The target is the cyclophilin-type PPIase domain of human PPIL2, a RING-type E3 ubiquitin-protein ligase: KKGYVRLHTNKGDLNLELHCDLTPKTCENFIRLCKKHYYDGTIFHRSIRNFVIQGGDPTGTGTGGESYWGKPFKDEFRPNLSHTGRGILSMANSGPNSNRSQFFITFRSCAYLDKKHTIFGRVVGGFDVLTAMENVESDPKTDRPKEEIRIDATTV

The starting design is an 88-residue minibinder: MRNVDDMTDEELEKLAARMYRRVMIYPDPFSGLKGKGYTNAVLEAFASNPDYQERLEGFASDFGDNPEKRELTALFLQLLERYRREKR

The target site is a pocket lined by Phe51, Ala92, Phe104, Leu113 and His117, with Ile48, Tyr112 and charged residues such as Arg46, Arg108, Lys116 and Asp143 around it. The binder approaches with its first and third helices and the loop after each. All structures and outcomes here are computed predictions, untested by experiment. Each candidate is compared with the parent sequence, the best design up to that point.

What does R22M, in the binder's first helix, do?

It ranks about level with the parent sequence, which is kept. Binder Arg22 hydrogen-bonds through its backbone to target Tyr112, whereas methionine only grazes that area. Target Asp143 trades its salt bridge with binder Arg21 for one with binder Arg18, so the interface may simply rearrange.

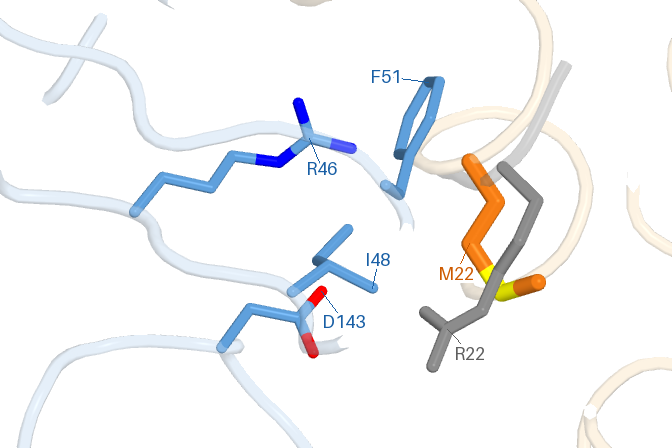
R22M, with the old side chain in gray, the new one in orange, and target Arg46, Ile48, Phe51 and Asp143 in blue. Dashes in these pictures mark polar contacts in a single prediction; a bond that most other predictions lack is treated as absent in the text.

How do the loop substitutions Y26V and K69F fare together?

The candidate ranks far better and becomes the parent sequence. Valine rests against target Asn93 and Ser94, which the tyrosine hardly reaches. Binder Lys69 sits near the like charge of target Arg108, while phenylalanine lies against target Ile48, Asn50 and Phe51. Exchanging repulsion for nonpolar contact plausibly helps, but this comparison cannot divide the credit.

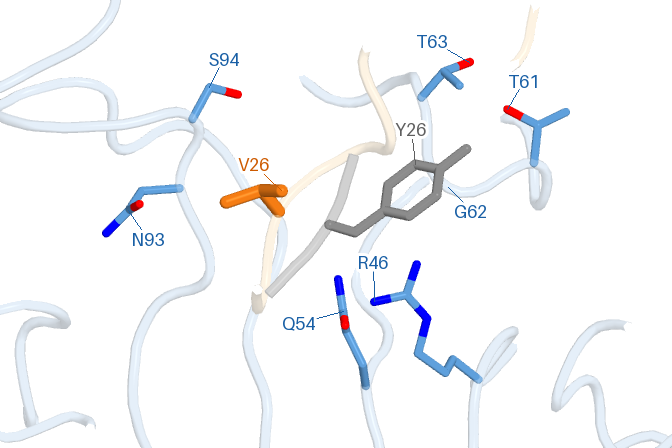
Y26V beside target Arg46, Gln54, Asn93 and Ser94.

What if F69E puts an acid in the loop after the third helix?

Computed binding goes down. Glutamate gives up the ring's packing and only brushes target Ile48, and binder Phe59 loses contact with target Phe51. A carboxylate probably suits this largely nonpolar patch poorly.

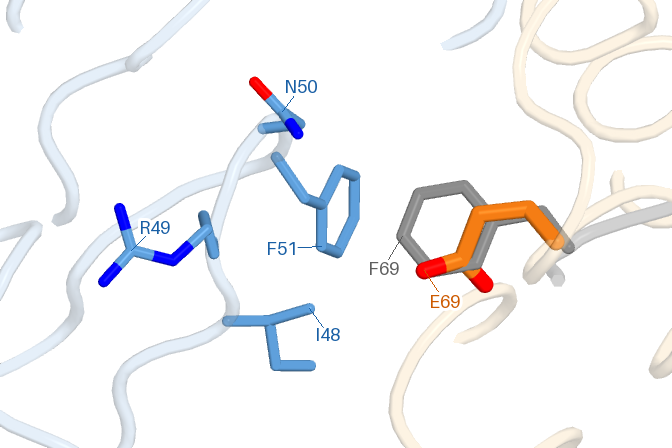
F69E with target Ile48, Arg49, Asn50 and Phe51.

Where does a candidate carrying R22Y, S31T and F59I rank?

It scores far below the parent sequence. Binder Arg22 by now touches target Ile48 and forms a salt bridge with target Asp143; tyrosine leans on target Phe51 and cannot supply the charge. In the third helix, binder Phe59 spans target Phe51 and Tyr112, but isoleucine reaches only Tyr112. Binder loop position 31 makes no lasting contact either way. The lost bridge and reduced packing may both matter.

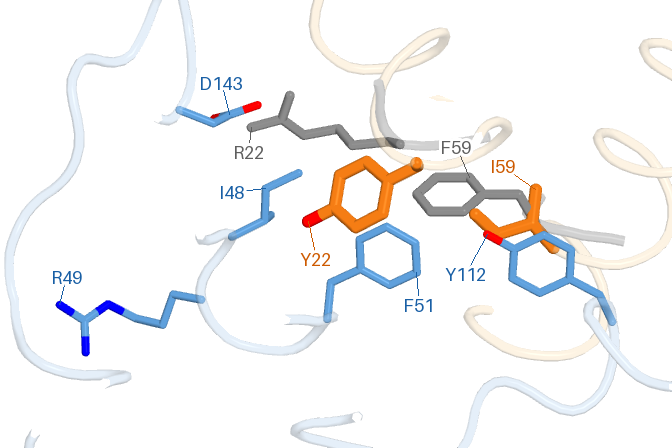
R22Y and F59I among target Ile48, Phe51, Tyr112 and Asp143.

What comes of pairing V26G with F69K?

Computed binding is essentially unchanged, and neither substitution is kept. Glycine gives up valine's packing against target Asn93 and Ser94, and lysine finds no stable partner in place of the ring's contacts. Either both changes are harmless or their effects cancel.

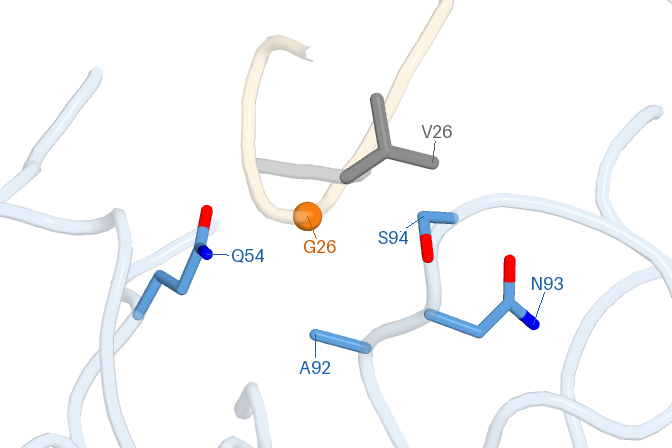
V26G near target Gln54, Ala92, Asn93 and Ser94.

How does the calculation treat the helix substitutions M24F, D51E and F63M?

It disfavors them. Binder Asp51 has a salt bridge to target Lys116 that the longer glutamate fails to make here. Binder position 24 only skims target Arg46 before and after, and methionine retains the contacts of binder Phe63 with target Phe51, Arg108 and Tyr112. No single substitution can be blamed from this result.

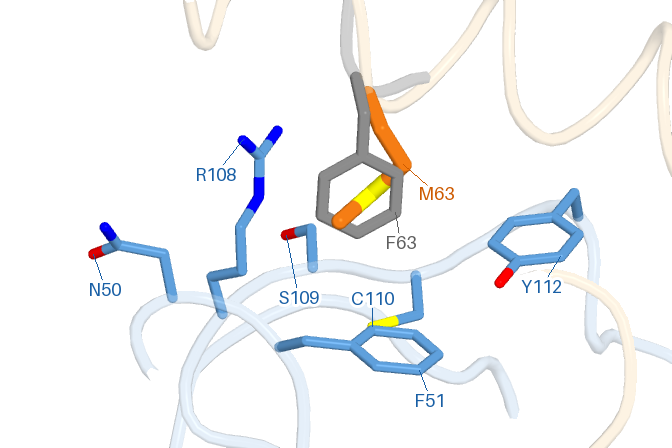
F63M against target Phe51, Arg108 and Tyr112.

What happens with R21Q and V23K in the first helix?

The candidate ranks far worse, and the binder can no longer be placed reliably on the target. Binder Arg21 normally lies against target Arg46 and Thr142, hydrogen-bonds to the backbone of target Lys141 and pairs with target Asp143. Glutamine removes that charge, while lysine adds one where binder Val23 lightly meets target Tyr112. Either could be responsible.

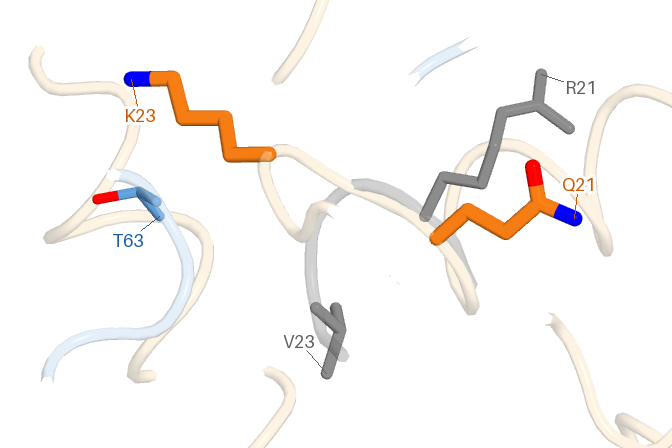
R21Q and V23K, with the old binder overlaid on the new pose and target Thr63 drawn.

What does V26G do by itself?

It scores above the parent sequence and is carried forward. Glycine loses valine's packing against target Asn93 and Ser94, but binder Pro27 gains contact with target Gln102, and binder Glu68 hydrogen-bonds to target Asn50. Glycine's small size and backbone freedom may let the loop settle more comfortably. The earlier tie for V26G with F69K now suggests that losing binder Phe69 cancels this gain.

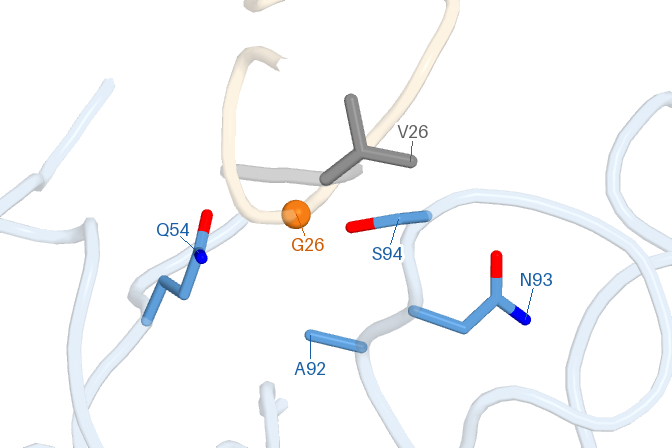
V26G facing target Gln54, Ala92, Asn93 and Ser94.

And how does F63M, in the third helix, fare alone?

The ranking hardly moves, so binder Phe63 stays. Methionine holds on to target Phe51 and Arg108, though not Tyr112. A flexible nonpolar side chain seems able to do much of the ring's job.

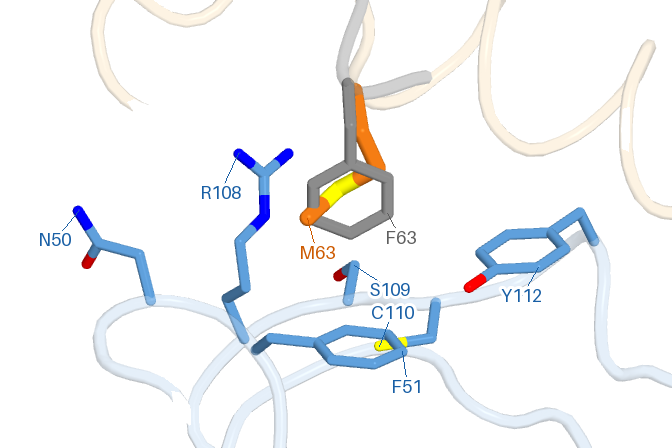
F63M beside target Phe51, Arg108 and Tyr112.

What follows when R21E reverses a charge in the first helix?

The calculation disfavors it. Glutamate turns the like-charge encounter with target Arg46 into a salt bridge, but it now faces the negative charge of target Asp143 and loses the hydrogen bond to the backbone of target Lys141. Arginine's links to that target loop appear to be worth more than the new pairing.

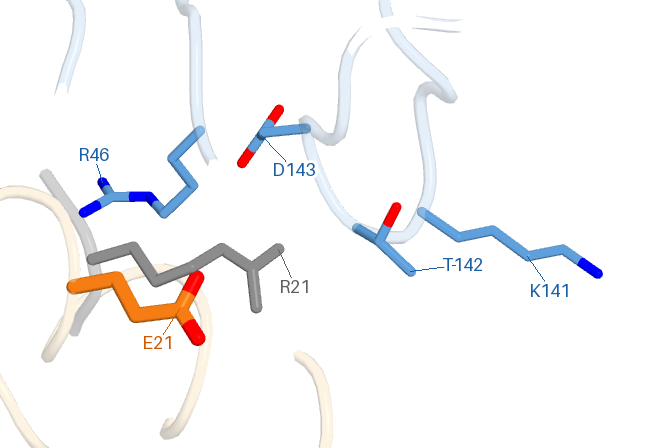
R21E with target Arg46, Lys141, Thr142 and Asp143.

How do M24H, G26Y and P27Q compare, where the first helix runs into a loop?

Together they rank worse. Histidine meets target Ser94 more closely than methionine meets its neighbors, and tyrosine adds packing against target Ala92, Asn93 and Ser94. Glutamine exchanges proline's contacts with target Ser94 and Gln102 for target Thr63 and Gly64. The added contacts do not explain the drop; perhaps the loop's shape depends on glycine and proline.

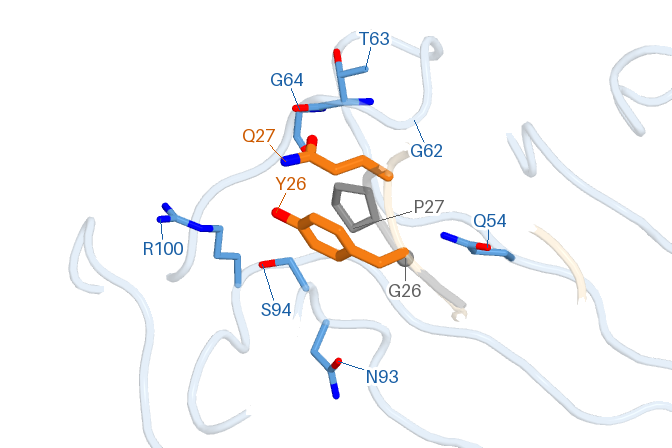
G26Y and P27Q near target Thr63, Gly64, Asn93 and Ser94.

What is the effect of combining K14I, S61R and N66D?

Computed binding goes up, and this becomes the parent sequence. In the first helix, isoleucine keeps lysine's contact with target Lys141 without the like charge. Binder loop residue Asn66 scarcely reaches target Arg108, whereas aspartate forms a salt bridge with it. Binder Arg61, in the third helix, adds only a glancing contact with target Tyr112. Better charge matching is a likely reason, though no substitution is tested alone.

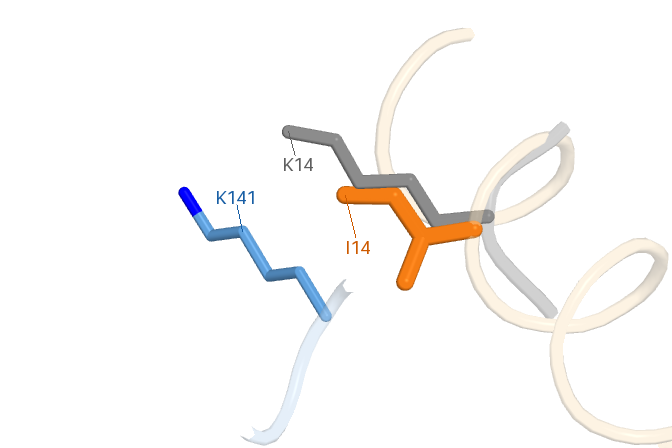
K14I next to target Lys141.

What does I25N do to the binder loop residue in the pocket?

The candidate scores below the parent sequence. Isoleucine nestles against target Phe51, Phe104, Leu113 and His117 and makes a backbone-to-backbone hydrogen bond with target Asn93. Of these partners, asparagine keeps only Phe104 and Leu113. Burying a polar amide among nonpolar walls probably carries a cost.

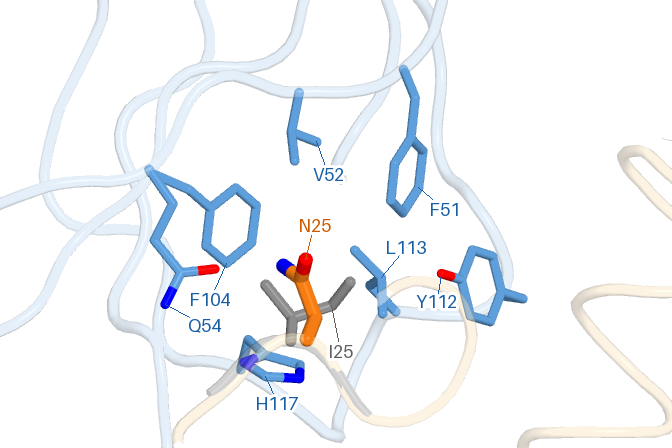
I25N among target Phe51, Phe104, Leu113 and His117.

How do the neighboring substitutions D62Q and F63E fare in the third helix?

They are disfavored by the calculation. Glutamine replaces a backbone hydrogen bond to target Arg108 with contacts along target Ser109 to Tyr112. Glutamate, however, abandons the ring's packing against target Phe51, Arg108 and Tyr112, and binder Asp66 loses its salt bridge. Since methionine is tolerated at binder position 63, losing nonpolar bulk is a plausible cause.

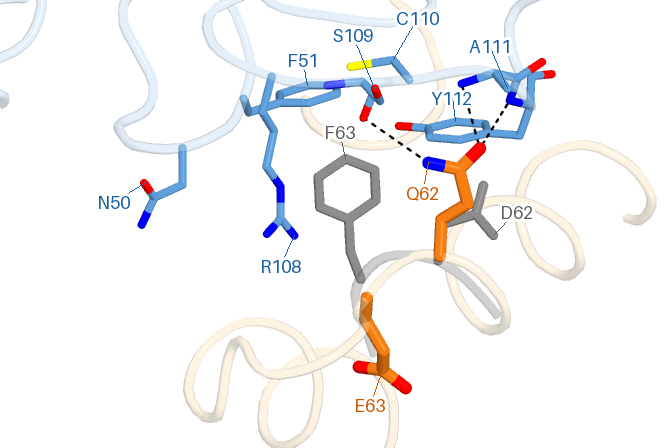
D62Q and F63E alongside target Phe51 and Arg108 through Tyr112.

Where does G26V with F63M stand?

It ranks worse. Valine presses against target Arg46 and Gln54 and makes a backbone hydrogen bond with target Asn93, all of which glycine only skims. Methionine keeps the ring's partners. The earlier single substitutions point to valine as the likely cost, despite its extra contacts.

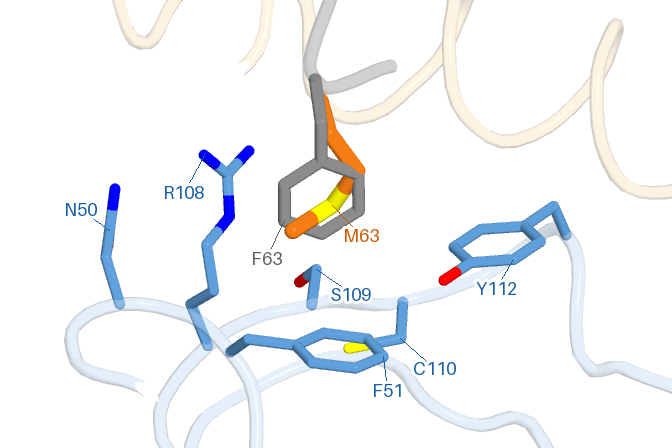
F63M with target Phe51, Arg108 and Tyr112.

What if F63M comes with Q78R instead?

The result is about even, and the parent sequence stands. Methionine again covers target Phe51, Arg108 and Tyr112, and binder position 78, in the fourth helix, has no persistent target contact as either residue.

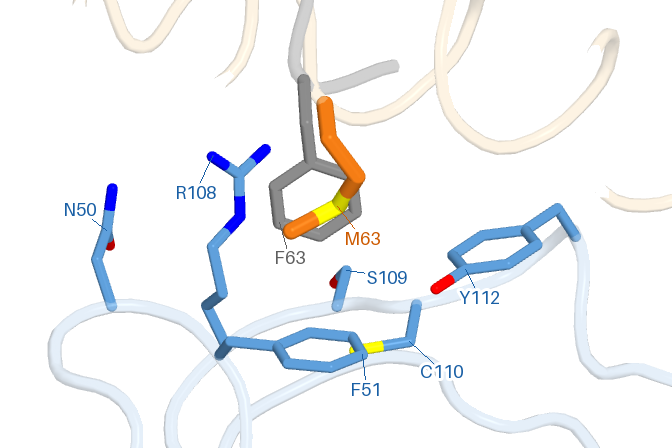
F63M near target Asn50, Phe51, Arg108 and Tyr112.

How does computed binding respond to M24G with D51E?

It stays much the same, and neither is retained. Binder position 24 remains marginal to the interface, and this time glutamate preserves aspartate's salt bridge to target Lys116. With D51E and F63M each tolerated elsewhere, M24F becomes a suspect in the earlier trio, although its contacts offer no explanation.

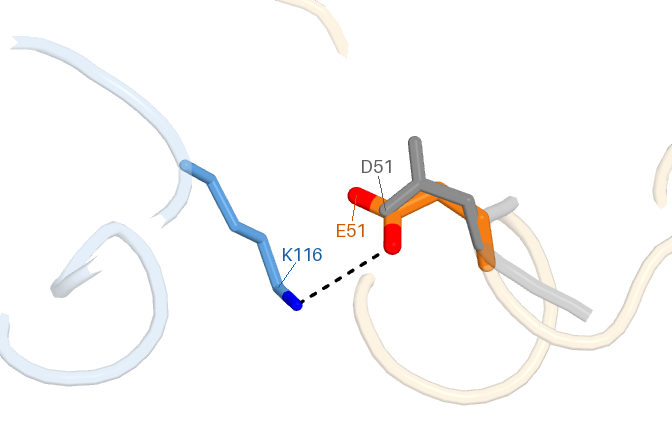
D51E beside target Lys116.

The best design overall carries K14I, Y26G, S61R, N66D and K69F. It ranks far better than the start and has a confidently predicted interface.

Its sequence is: MRNVDDMTDEELEILAARMYRRVMIGPDPFSGLKGKGYTNAVLEAFASNPDYQERLEGFARDFGDDPEFRELTALFLQLLERYRREKR

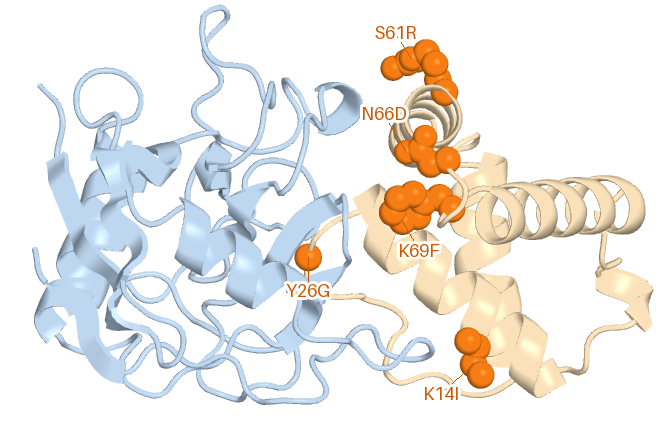
The whole final complex, with the target in pale blue, the binder in pale orange and side chains that differ from the start as orange spheres.

The predictions favor a nonpolar center. Binder Ile25 occupies the pocket, binder Phe59 and Phe63 cover target Phe51 and Tyr112, and binder Phe69 rests on target Ile48. Methionine can stand in at binder position 63, and glycine is preferred to valine at binder position 26.

Around that center they favor matched charges: binder Arg21 and Arg22 toward target Asp143, acids at binder positions 51 and 54 toward target Lys116, and, on joint evidence only, binder Asp66 by target Arg108 and uncharged binder Ile14 by target Lys141. In the binder, they argue against asparagine at position 25, glutamate at 21 or 69 and probably at 63, and added bulk at 26, even when it brings more contacts.